Reading an interface: a nanobody against a DUF7716 domain-containing protein

The target is a DUF7716 domain-containing protein from Pseudomonas, and the sequence studied may be only one domain of it. The binder is a nanobody, a single antibody domain of 124 residues that usually meets its target through three variable loops, CDR1, CDR2 and CDR3. Residues are numbered sequentially along each chain shown, not by an antibody scheme.

Target sequence: MLMSKINTKESTTIASVIEAVQSGSVNIDDLCVYAEEDVDDISLELICYLDEYPTVSGDIEVFSDFVVSNNLELVYYGQQFKDVVINVLSQKKSASLEEVLSALNYYLENDDFLEVN

Starting nanobody: QVQLQESGGGLVQTGGSLRLSCKASGRTRRLKIMAWSRQAPGKQREFVASIILKDGSTYYSGSVKGRFTVSRDNAKETVYLQMNDLKPEDSAVYYCAALKFYYSLSKNSRNTYWGRGTQVTVSS

Folding the sequences together gives this model.
Amino acid sequence: MLMSKINTKESTTIASVIEAVQSGSVNIDDLCVYAEEDVDDISLELICYLDEYPTVSGDIEVFSDFVVSNNLELVYYGQQFKDVVINVLSQKKSASLEEVLSALNYYLENDDFLEVN
Amino acid sequence: QVQLQESGGGLVQTGGSLRLSCKASGRTRRLKIMAWSRQAPGKQREFVASIILKDGSTYYSGSVKGRFTVSRDNAKETVYLQMNDLKPEDSAVYYCAALKFYYSLSKNSRNTYWGRGTQVTVSS
């Protein structure tokens, strides 16, 4: 039974987003990951939302009405999220959620891909 | 959290120079950009200059390009704004900002940290 569908503007978890990206059931290239609070590191349990990239007006980022009205914080660009997940799986097809999470946090800090194994 | 401490402001004559500093402390490891903005009385805060911490790339507003230089000392977690050929219209409170993402300079973003500001006054 296929269970997980990830819809924009609905609460989910980082774990669910990772699984959906791994399975190909969501393409987040044109989306960002948002959370209700500012975090340095993401966790598998972090409640998050997928929504559009901000647009730029002059020198200012303009977030969607959903992001603004719910006071959400940008935590990950979707293109980068997907790139990290794909990179981990190219190194280790059997990578655990924790291993993918570690790579995601590594990328946030280092702007680089974690070597797995 | 990140704390930002500006210093180096003051009174200077037209044509003079000042060097501002901004030291970042606290949880600095996710910072990507440090930037300077300024706000004159009765005006909106405006972008002045920024620097990407990883590679040192710099960006300037048109009003300061060629006169101001932003630089960094990552070991001291400090950025500088060298301001040359100062004009009365440069008078403002100068704010340091630090950003966790490459696209955000919004004052109200929780991913942007702001200092308390330092006053620069350029006399005729």
């Amino acid at each position: 039974m296929l269970m997980s569908k990830i819809n924009t503007k609905e609460s989910t978890t980082i774990a669910s987003v990772i699984e959906a990206v791994q399975s190909g059931s969501v393409n987040i290239d044109d989306l960002c990951v948002y959370a209700e609070e500012d975090v340095d590191d993401i966790s598998l349990e972090l409640i998050c939302y997928l929504d559009e990239y901000p647009t730029v007006s002059g020198d200012i980022e303009v977030f969607s009405d959903f992001v603004v009205s719910n006071n959400l914080e940008l935590v990950y660009y979707g293109q980068q999220f997907k790139d990290v997940v794909i990179n981990v799986l190219s190194q280790k097809k059997s990578a655990s959620l924790e291993e993918v999470l570690s790579a995601l946090n590594y990328y946030l800090e280092n702007d680089d891909f974690l070597e797995v194994n | 959290q990140v704390q930002l401490q500006e210093s180096g402001g003051g009174l200077v004559q037209t044509g003079g120079s000042l060097r501002l500093s901004c030291k970042a402390s606290g949880r600095t490891r996710r910072l990507k950009i440090m930037a300077w903005s300024r706000q004159a009385p009765g005006k909106q805060r405006e972008f002045v200059a920024s620097i990407i911490l990883k590679d040192g790339s710099t960006y300037y507003s048109g009003s300061v390009k060629g006169r101001f230089t932003v630089s960094r000392d990552n070991a001291k977690e400090t950025v500088y704004l060298q301001m040359n050929d100062l004009k009365p219209e440069d008078s403002a409170v100068y704010y340091c900002a630090a950003l966790k993402f490459y696209y955000s300079l919004s004052k109200n973003s929780r991913n942007t940290y702001w200092g308390r500001g330092t006053q620069v006054t350029v006399s005729s």

The site on the target combines two kinds of surface. One is acidic: a loop carries Glu36, Glu37, Asp38, Asp40 and Asp41, and Glu109 and Asp111 lie near the end of the chain. The other is a mixed patch of strands and loops where greasy residues such as Val56, Ile60, Phe63, Leu74 and Val75 sit beside the acids Glu61 and Glu73. Every structure below, and every gain, loss or neutral result, is a computed estimate and not a measurement. Each mutant carried one substitution, made in the best design so far, which at first was the starting nanobody. It is worth guessing each result before reading it.

1. The first mutant carried R30E, which replaced a positive residue in CDR1 with a negative one. The model of the starting design did not settle on a trustworthy arrangement, so what Arg30 touched was unknown. R30E appears to impair binding to the target, by prediction, and the starting design was kept. Glu30 could not be placed reliably either. A likely reason is charge, since an acid would tend to be repelled by so acidic a site.

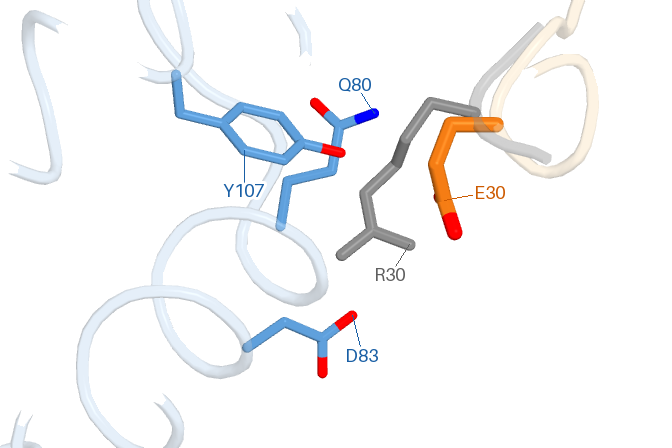
Close-up of R30E, with the old side chain gray, the new one orange and target residues Gln80, Asp83 and Tyr107 blue; the old binder is laid onto the new pose. Each close-up shows one of several predicted models, with close polar atoms joined by dashes; some don't hold up in repeat predictions, and the text doesn't count them.

2. The next substitution was Y103D in CDR3, which exchanged a large aromatic side chain for a small acidic one. The contacts of Tyr103 in the starting design were again uncertain. What Y103D does to binding is, by prediction, leave it roughly as it was, so the starting design stayed in place. In the new model Asp103 rested against the target's Tyr77. With no reliable earlier picture to compare, the contacts do not say why the change cost so little.

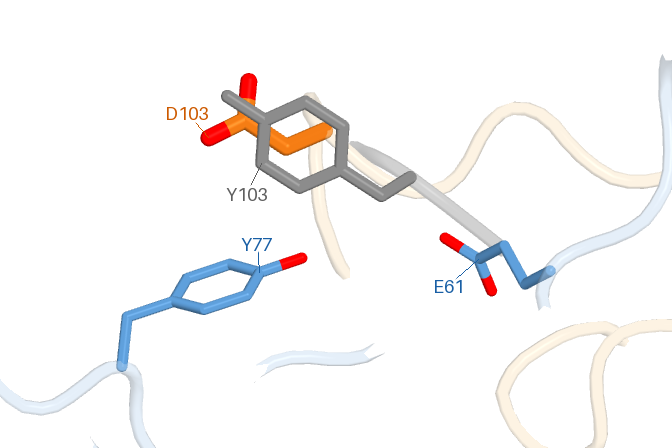
Close-up of Y103D, with target residues Glu61 and Tyr77.

3. This mutant returned to CDR1 with R30Y, which put a neutral aromatic ring where the arginine had been. Arg30 still had no dependable contacts to compare. Introduced into the binder, R30Y gives a predicted affinity that is compromised, and the substitution was dropped. Tyr30 had no well-defined position in the model. The loss of positive charge beside an acidic surface may be the cause, which would also fit the result for glutamate.

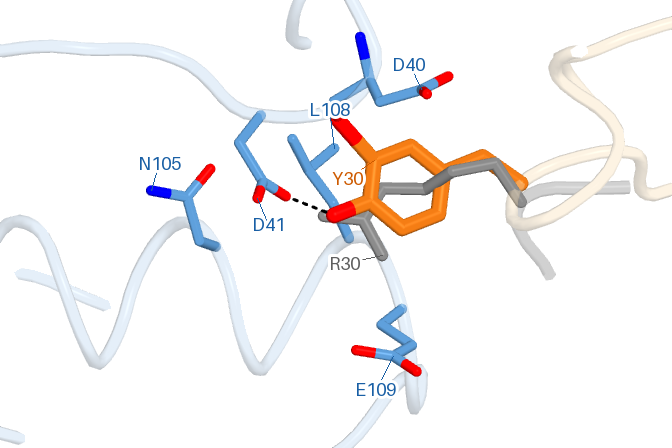
Close-up of R30Y, with target residues Asp40, Asp41, Asn105, Leu108 and Glu109.

4. The fourth mutant carried R110W, near the far end of CDR3, trading a long charged side chain for a broad aromatic one. The old contacts of Arg110 were not known with confidence. The R110W variant binds the target about equally, probably, according to the prediction, and it was not carried forward. Trp110 was not confidently placed, so the contacts offer no explanation.

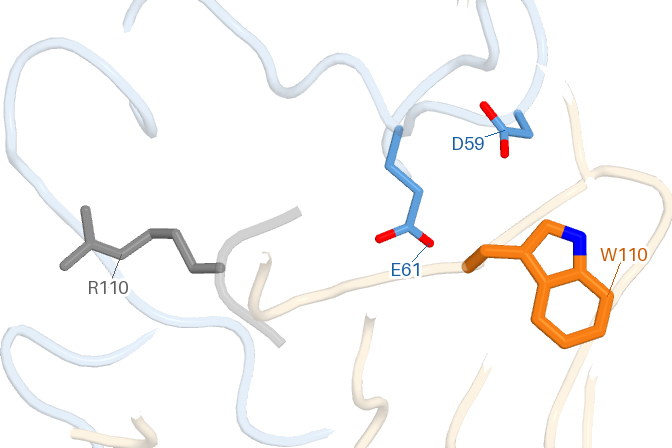
Close-up of R110W, with target residues Asp59 and Glu61; the old binder is laid onto the new pose.

5. Here the substitution was S104L in the middle of CDR3, which turned a small polar residue into a greasy one. Nothing reliable could be said about what Ser104 had touched. The S104L variant is thought to leave this binder better able to bind the target, and it became the best design so far. Leu104 lay against the target's Val56 in the new model. The likely reason is that a greasy side chain suits a greasy neighbor better than serine does.

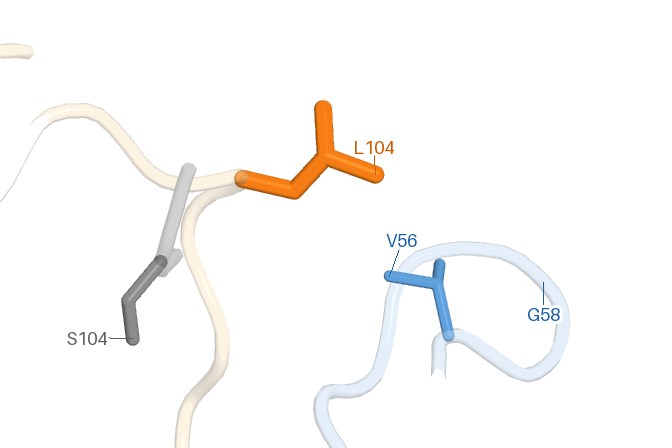
Close-up of S104L, with target residues Val56 and Gly58; the old binder is laid onto the new pose.

6. S109T, also in CDR3, added a single methyl group while keeping the hydroxyl. In the best design so far, Ser109 hydrogen-bonded to the target's Glu61. S109T appears to have no real effect on binding to the target, by prediction, and the S104L design was retained. Thr109 gave up the bond to Glu61 and sat against Phe63. Nearby, Leu105 gained a backbone-to-backbone hydrogen bond with Glu61, while Ser106 left Ile60 and Arg110 lost its hydrogen bond to the backbone of Leu72. These gains and losses may roughly cancel.

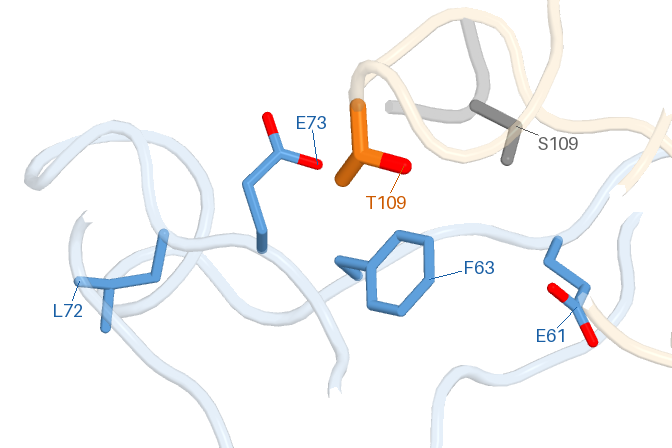
Close-up of S109T, with target residues Glu61, Phe63, Leu72 and Glu73.

7. Y102F removed one hydroxyl group from a CDR3 tyrosine and left the ring. Tyr102 had both hydrogen-bonded to the target's Asp111 and rested against it. What Y102F does to binding is weaken it, and the predicted drop was large, so the best design so far was unchanged. Phe102 had no dependable position. The missing hydroxyl is the probable cause, because phenylalanine cannot make a side-chain hydrogen bond to an acid.

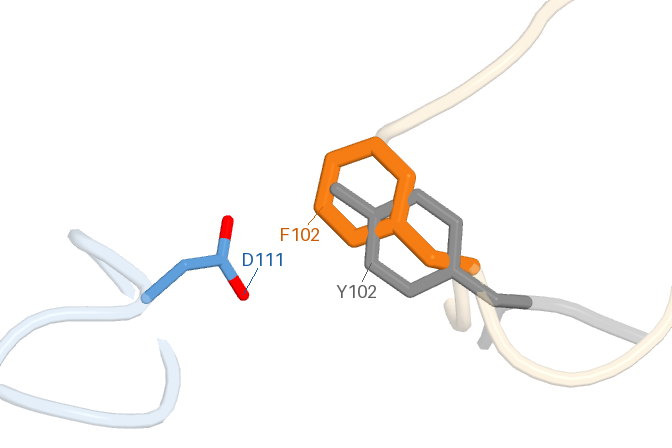
Close-up of Y102F, with target residue Asp111.

8. The next mutant carried R30H. By now the contacts of Arg30 were visible: its side chain hydrogen-bonded to the backbone of Asp40 and lay against Asp40, Leu108 and Glu109. Introduced into the binder, R30H gives a predicted affinity that is severely compromised, and it was set aside. His30 could not be placed with confidence. Histidine is shorter than arginine and mostly uncharged at neutral pH, so it probably could not replace those contacts.

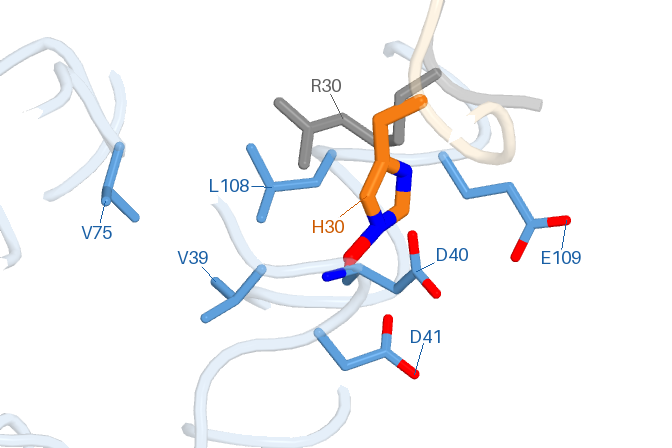
Close-up of R30H, with target residues Val39, Asp40, Asp41, Val75, Leu108 and Glu109.

9. R30K kept the positive charge at the same CDR1 position but changed the group that carries it. The starting point was the same arginine, touching Asp40, Leu108 and Glu109. The R30K variant binds the target worse, probably, according to the prediction, and the arginine stayed. Lys30 kept the hydrogen bond to the backbone of Asp40 and the contact with Leu108, but not the one with Glu109. Arg29 gained a salt bridge with Asp40, while Leu104 lost Val56, Ser106 lost Ile60 and Arg110 lost its bond to the backbone of Leu72. Positive charge alone seems not to be enough here; arginine's larger charged group may matter too.

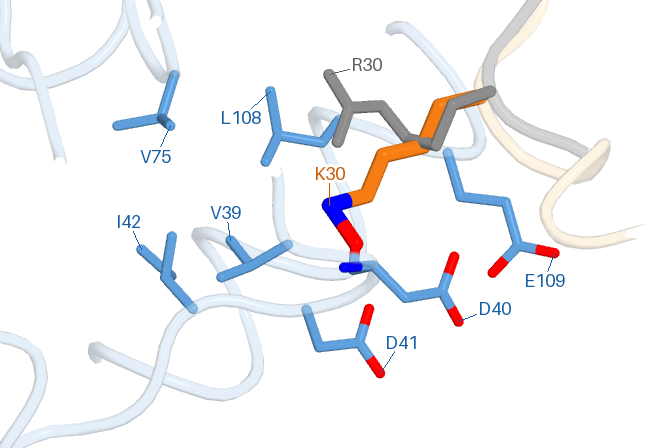
Close-up of R30K, with target residues Val39, Asp40, Asp41, Ile42, Val75, Leu108 and Glu109.

10. In CDR2, K54N replaced a long positive side chain with a short neutral one. Lys54 had hydrogen-bonded to the backbone of the target's Asn110. The K54N variant is thought to leave this binder less able to bind the target, and it was not kept. Asn54 only grazed Asp111, and Ser106 no longer touched Ile60. Asparagine is probably too short, and lacks the charge, to do lysine's work beside an acid.

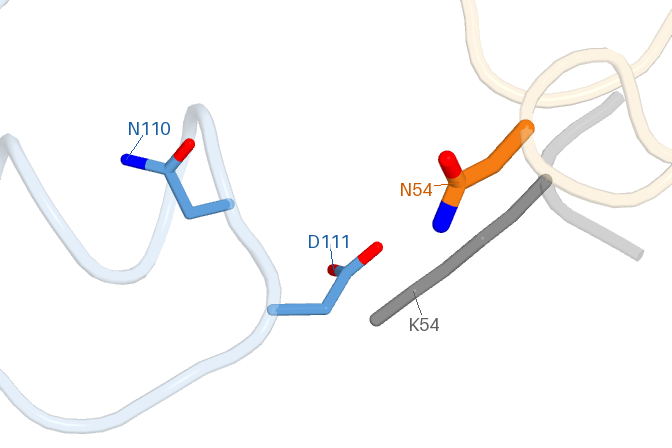
Close-up of K54N, with target residues Asn110 and Asp111.

11. Y103L brought a second substitution to position 103, this time aromatic to greasy. Tyr103 had rested against the target's Glu61. Y103L appears to have almost no effect on binding to the target, by prediction, so the S104L design remained the reference. Leu103 touched both Glu61 and Tyr77, while Ser106 lost Ile60. Leucine is still bulky enough to cover this surface, which may be why little changed.

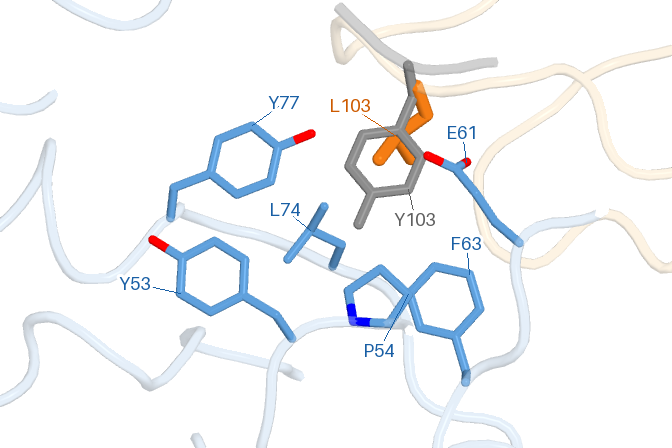
Close-up of Y103L, with target residues Tyr53, Pro54, Glu61, Phe63, Leu74 and Tyr77.

12. K107E reversed a charge in CDR3. Lys107 had made no steady contact with the target. What K107E does to binding is strengthen it, by prediction, and the double mutant S104L plus K107E became the best design so far. Glu107 merely brushed Ile60 and Glu61. Elsewhere, the backbone of Gln1 gained a hydrogen bond to Asp38, Arg27 came to rest on Val39, and Lys54 formed a salt bridge with Asp111. In exchange, Lys100 lost its bond to the backbone of Val39, Ser106 lost Ile60 and Arg110 lost its bond to the backbone of Leu72. An added acid near Glu61 would not be expected to help, and the contacts do not clearly explain why it did.

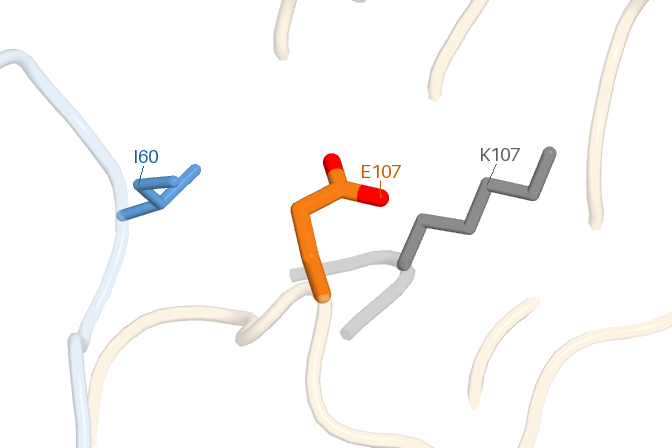
Close-up of K107E, with target residue Ile60.

13. L104Y returned to position 104 and offered a larger, aromatic side chain. Leu104 now touched Val56, Asp59, Ile60 and Glu61, and its backbone hydrogen-bonded to Glu61. Introduced into the binder, L104Y gives a predicted affinity that is badly compromised, and leucine was kept. Tyr104 held on to only Val56 and Asp59. New hydrogen bonds ran from Lys32 to the backbone of Glu109, from Arg110 to the backbone of Leu72 and from Tyr113 to Asp38, but the Gln1 bond to Asp38 and the salt bridges from Lys54 to Asp111 and Lys100 to Glu73 were lost. Tyrosine is probably too big for the space that leucine fills.

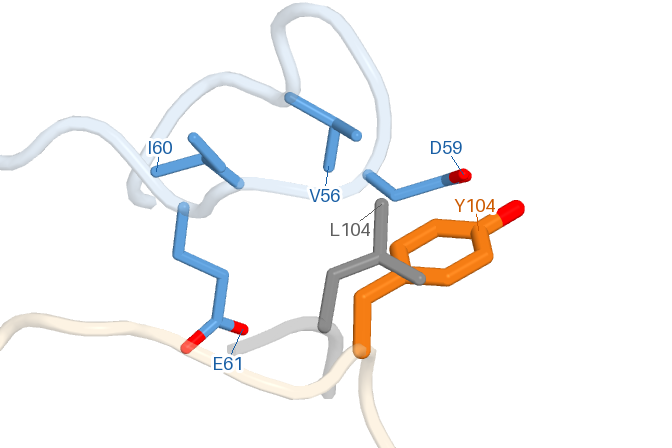
Close-up of L104Y, with target residues Val56, Asp59, Ile60 and Glu61.

14. L105Q changed the neighboring leucine to a polar residue of similar length. Leu105 had met Glu61 backbone to backbone through a hydrogen bond. The L105Q variant binds the target worse, probably, according to the prediction, and it went no further. Gln105 made only light contact with Glu61 and Phe63. Tyr113 gained a bond to Asp38, but the Gln1 bond to Asp38, the Arg27 contact with Val39 and the salt bridge from Lys100 to Glu73 disappeared. The lost backbone bond is the most direct candidate for the cause.

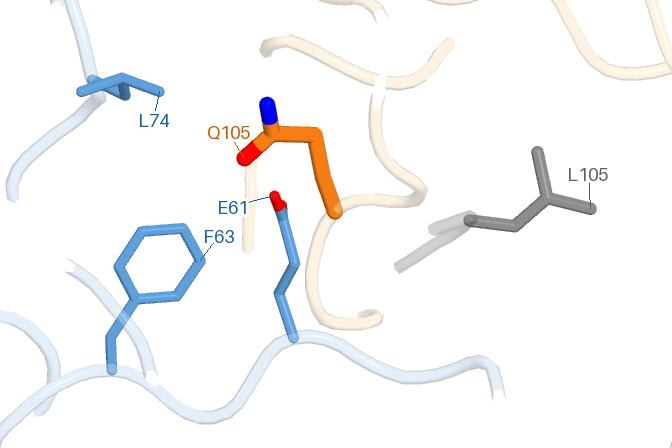
Close-up of L105Q, with target residues Glu61, Phe63 and Leu74; the old binder is laid onto the new pose.

15. Y102S cut the side chain at position 102 down to a small one that still has a hydroxyl. Tyr102 had hydrogen-bonded to Asp111 and rested against it. The Y102S variant is thought to leave this binder better able to bind the target, and it was added to the best design so far. Ser102 hydrogen-bonded to Glu61 instead. Lys54 gained a bond to Asn110, and Lys100 gained a bond to the backbone of Val39 and a salt bridge with Asp40; Gln1 and Arg27 lost their contacts with Asp38, and Arg27 left Val39. Together with the phenylalanine result, this suggests that a hydroxyl is useful here and the ring is not essential.

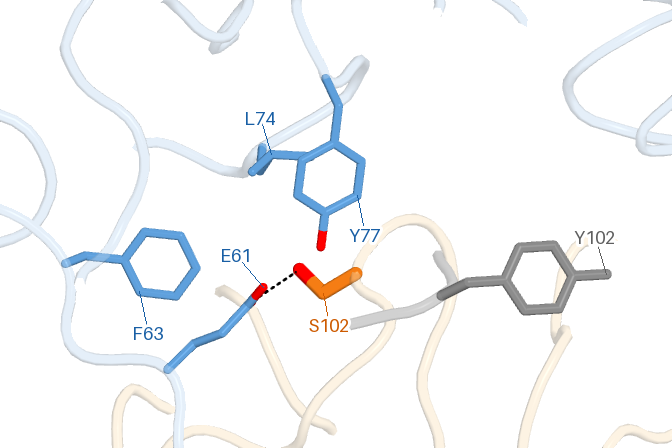
Close-up of Y102S, with target residues Glu61, Phe63, Leu74 and Tyr77; the old binder is laid onto the new pose.

16. F101H replaced a greasy ring in CDR3 with a more polar one. Phe101 lay across Glu73, Leu74, Val75 and Leu108. F101H appears to impair binding to the target, by prediction, and phenylalanine stayed. His101 touched the same four residues and even added a hydrogen bond to the backbone of Val75. Arg27 gained a bond to the backbone of Asp38 and Arg110 met Leu72, while Lys54 lost Asn110 and Lys100 lost its salt bridge with Asp40. Histidine's lower greasiness may suit Leu74, Val75 and Leu108 less well.

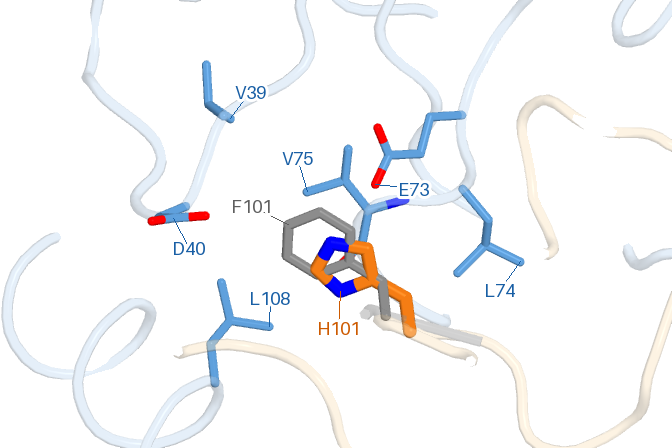
Close-up of F101H, with target residues Val39, Asp40, Glu73, Leu74, Val75 and Leu108.

17. Y103G stripped position 103 of its side chain. Tyr103 now lay against Tyr77 and Gln80, hydrogen-bonded to Gln80, and made a backbone hydrogen bond to Tyr77. What Y103G does to binding is weaken it, with a large predicted loss, so tyrosine was kept. Gly103 had only faint contact with Glu61 and Tyr77. Arg27 gained a bond to the backbone of Asp38, Arg29 met Asp40, and Lys54 swapped its bond to Asn110 for one to that residue's backbone, but Lys100 lost both Val39 and Asp40. Glycine has no side chain with which to replace tyrosine's contacts, the likeliest reason for the drop.

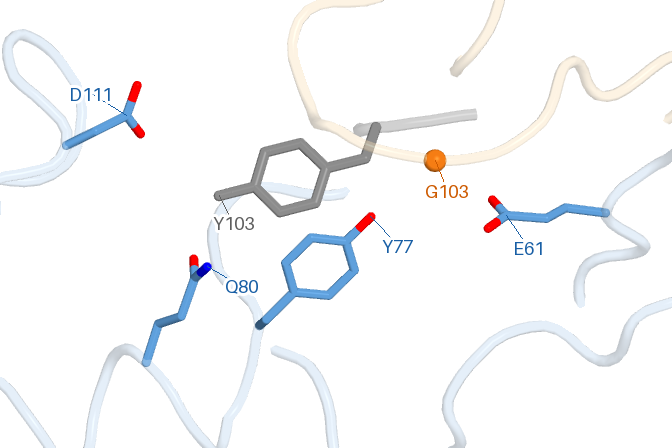
Close-up of Y103G, with target residues Glu61, Tyr77, Gln80 and Asp111.

The overall best design was therefore the starting nanobody with S104L, K107E and Y102S. It was predicted to bind far better than the start, and its modelled interface was confident where the start's was not.

Final nanobody: QVQLQESGGGLVQTGGSLRLSCKASGRTRRLKIMAWSRQAPGKQREFVASIILKDGSTYYSGSVKGRFTVSRDNAKETVYLQMNDLKPEDSAVYYCAALKFSYLLSENSRNTYWGRGTQVTVSS

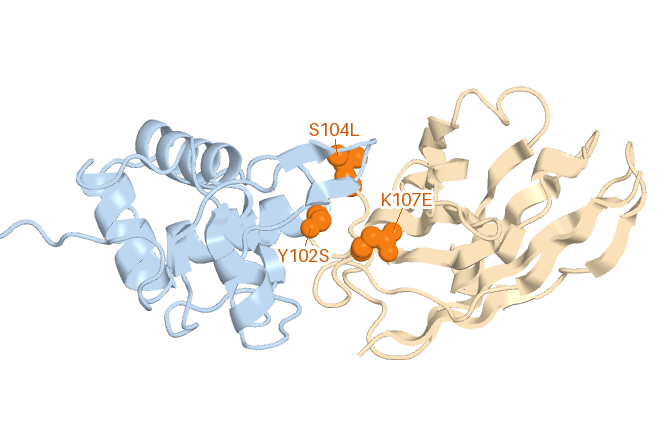
The whole final complex, with the target pale blue, the binder pale orange and the side chains that differ from the start shown as orange spheres.

What does this target want from a binder? First, the predictions favor positive side chains facing its acids. In the final model Arg27, Arg29, Arg30, Lys32, Lys54 and Lys100 all met acidic residues or their close neighbors. Only two of these were tested. Arg30 was preferred over glutamate, tyrosine, histidine and even lysine, and Lys54 over asparagine. Arg110 also reached Glu73, but its replacement by tryptophan was neutral in the starting design, so its value is unsettled.

Second, the middle of CDR3 should match the mixed patch residue by residue. The predictions favor phenylalanine at 101, against Leu74, Val75 and Leu108, and leucine at 104, against Val56, where both serine and tyrosine did less well. Leucine was also preferred over glutamine at 105, where a backbone bond to Glu61 seems to matter. At 102 a small residue with a hydroxyl looks best, and phenylalanine is to be avoided. Position 103 needs a side chain: aspartate and leucine were tolerated in earlier designs, but glycine was costly in the last one, where tyrosine reached Tyr77 and Gln80. Position 109 accepted threonine as readily as serine.

Last, glutamate at 107 was favored over lysine for reasons the contacts do not show. It is a single result to keep, not a license to place acids elsewhere on this acidic site, as glutamate at position 30 warns.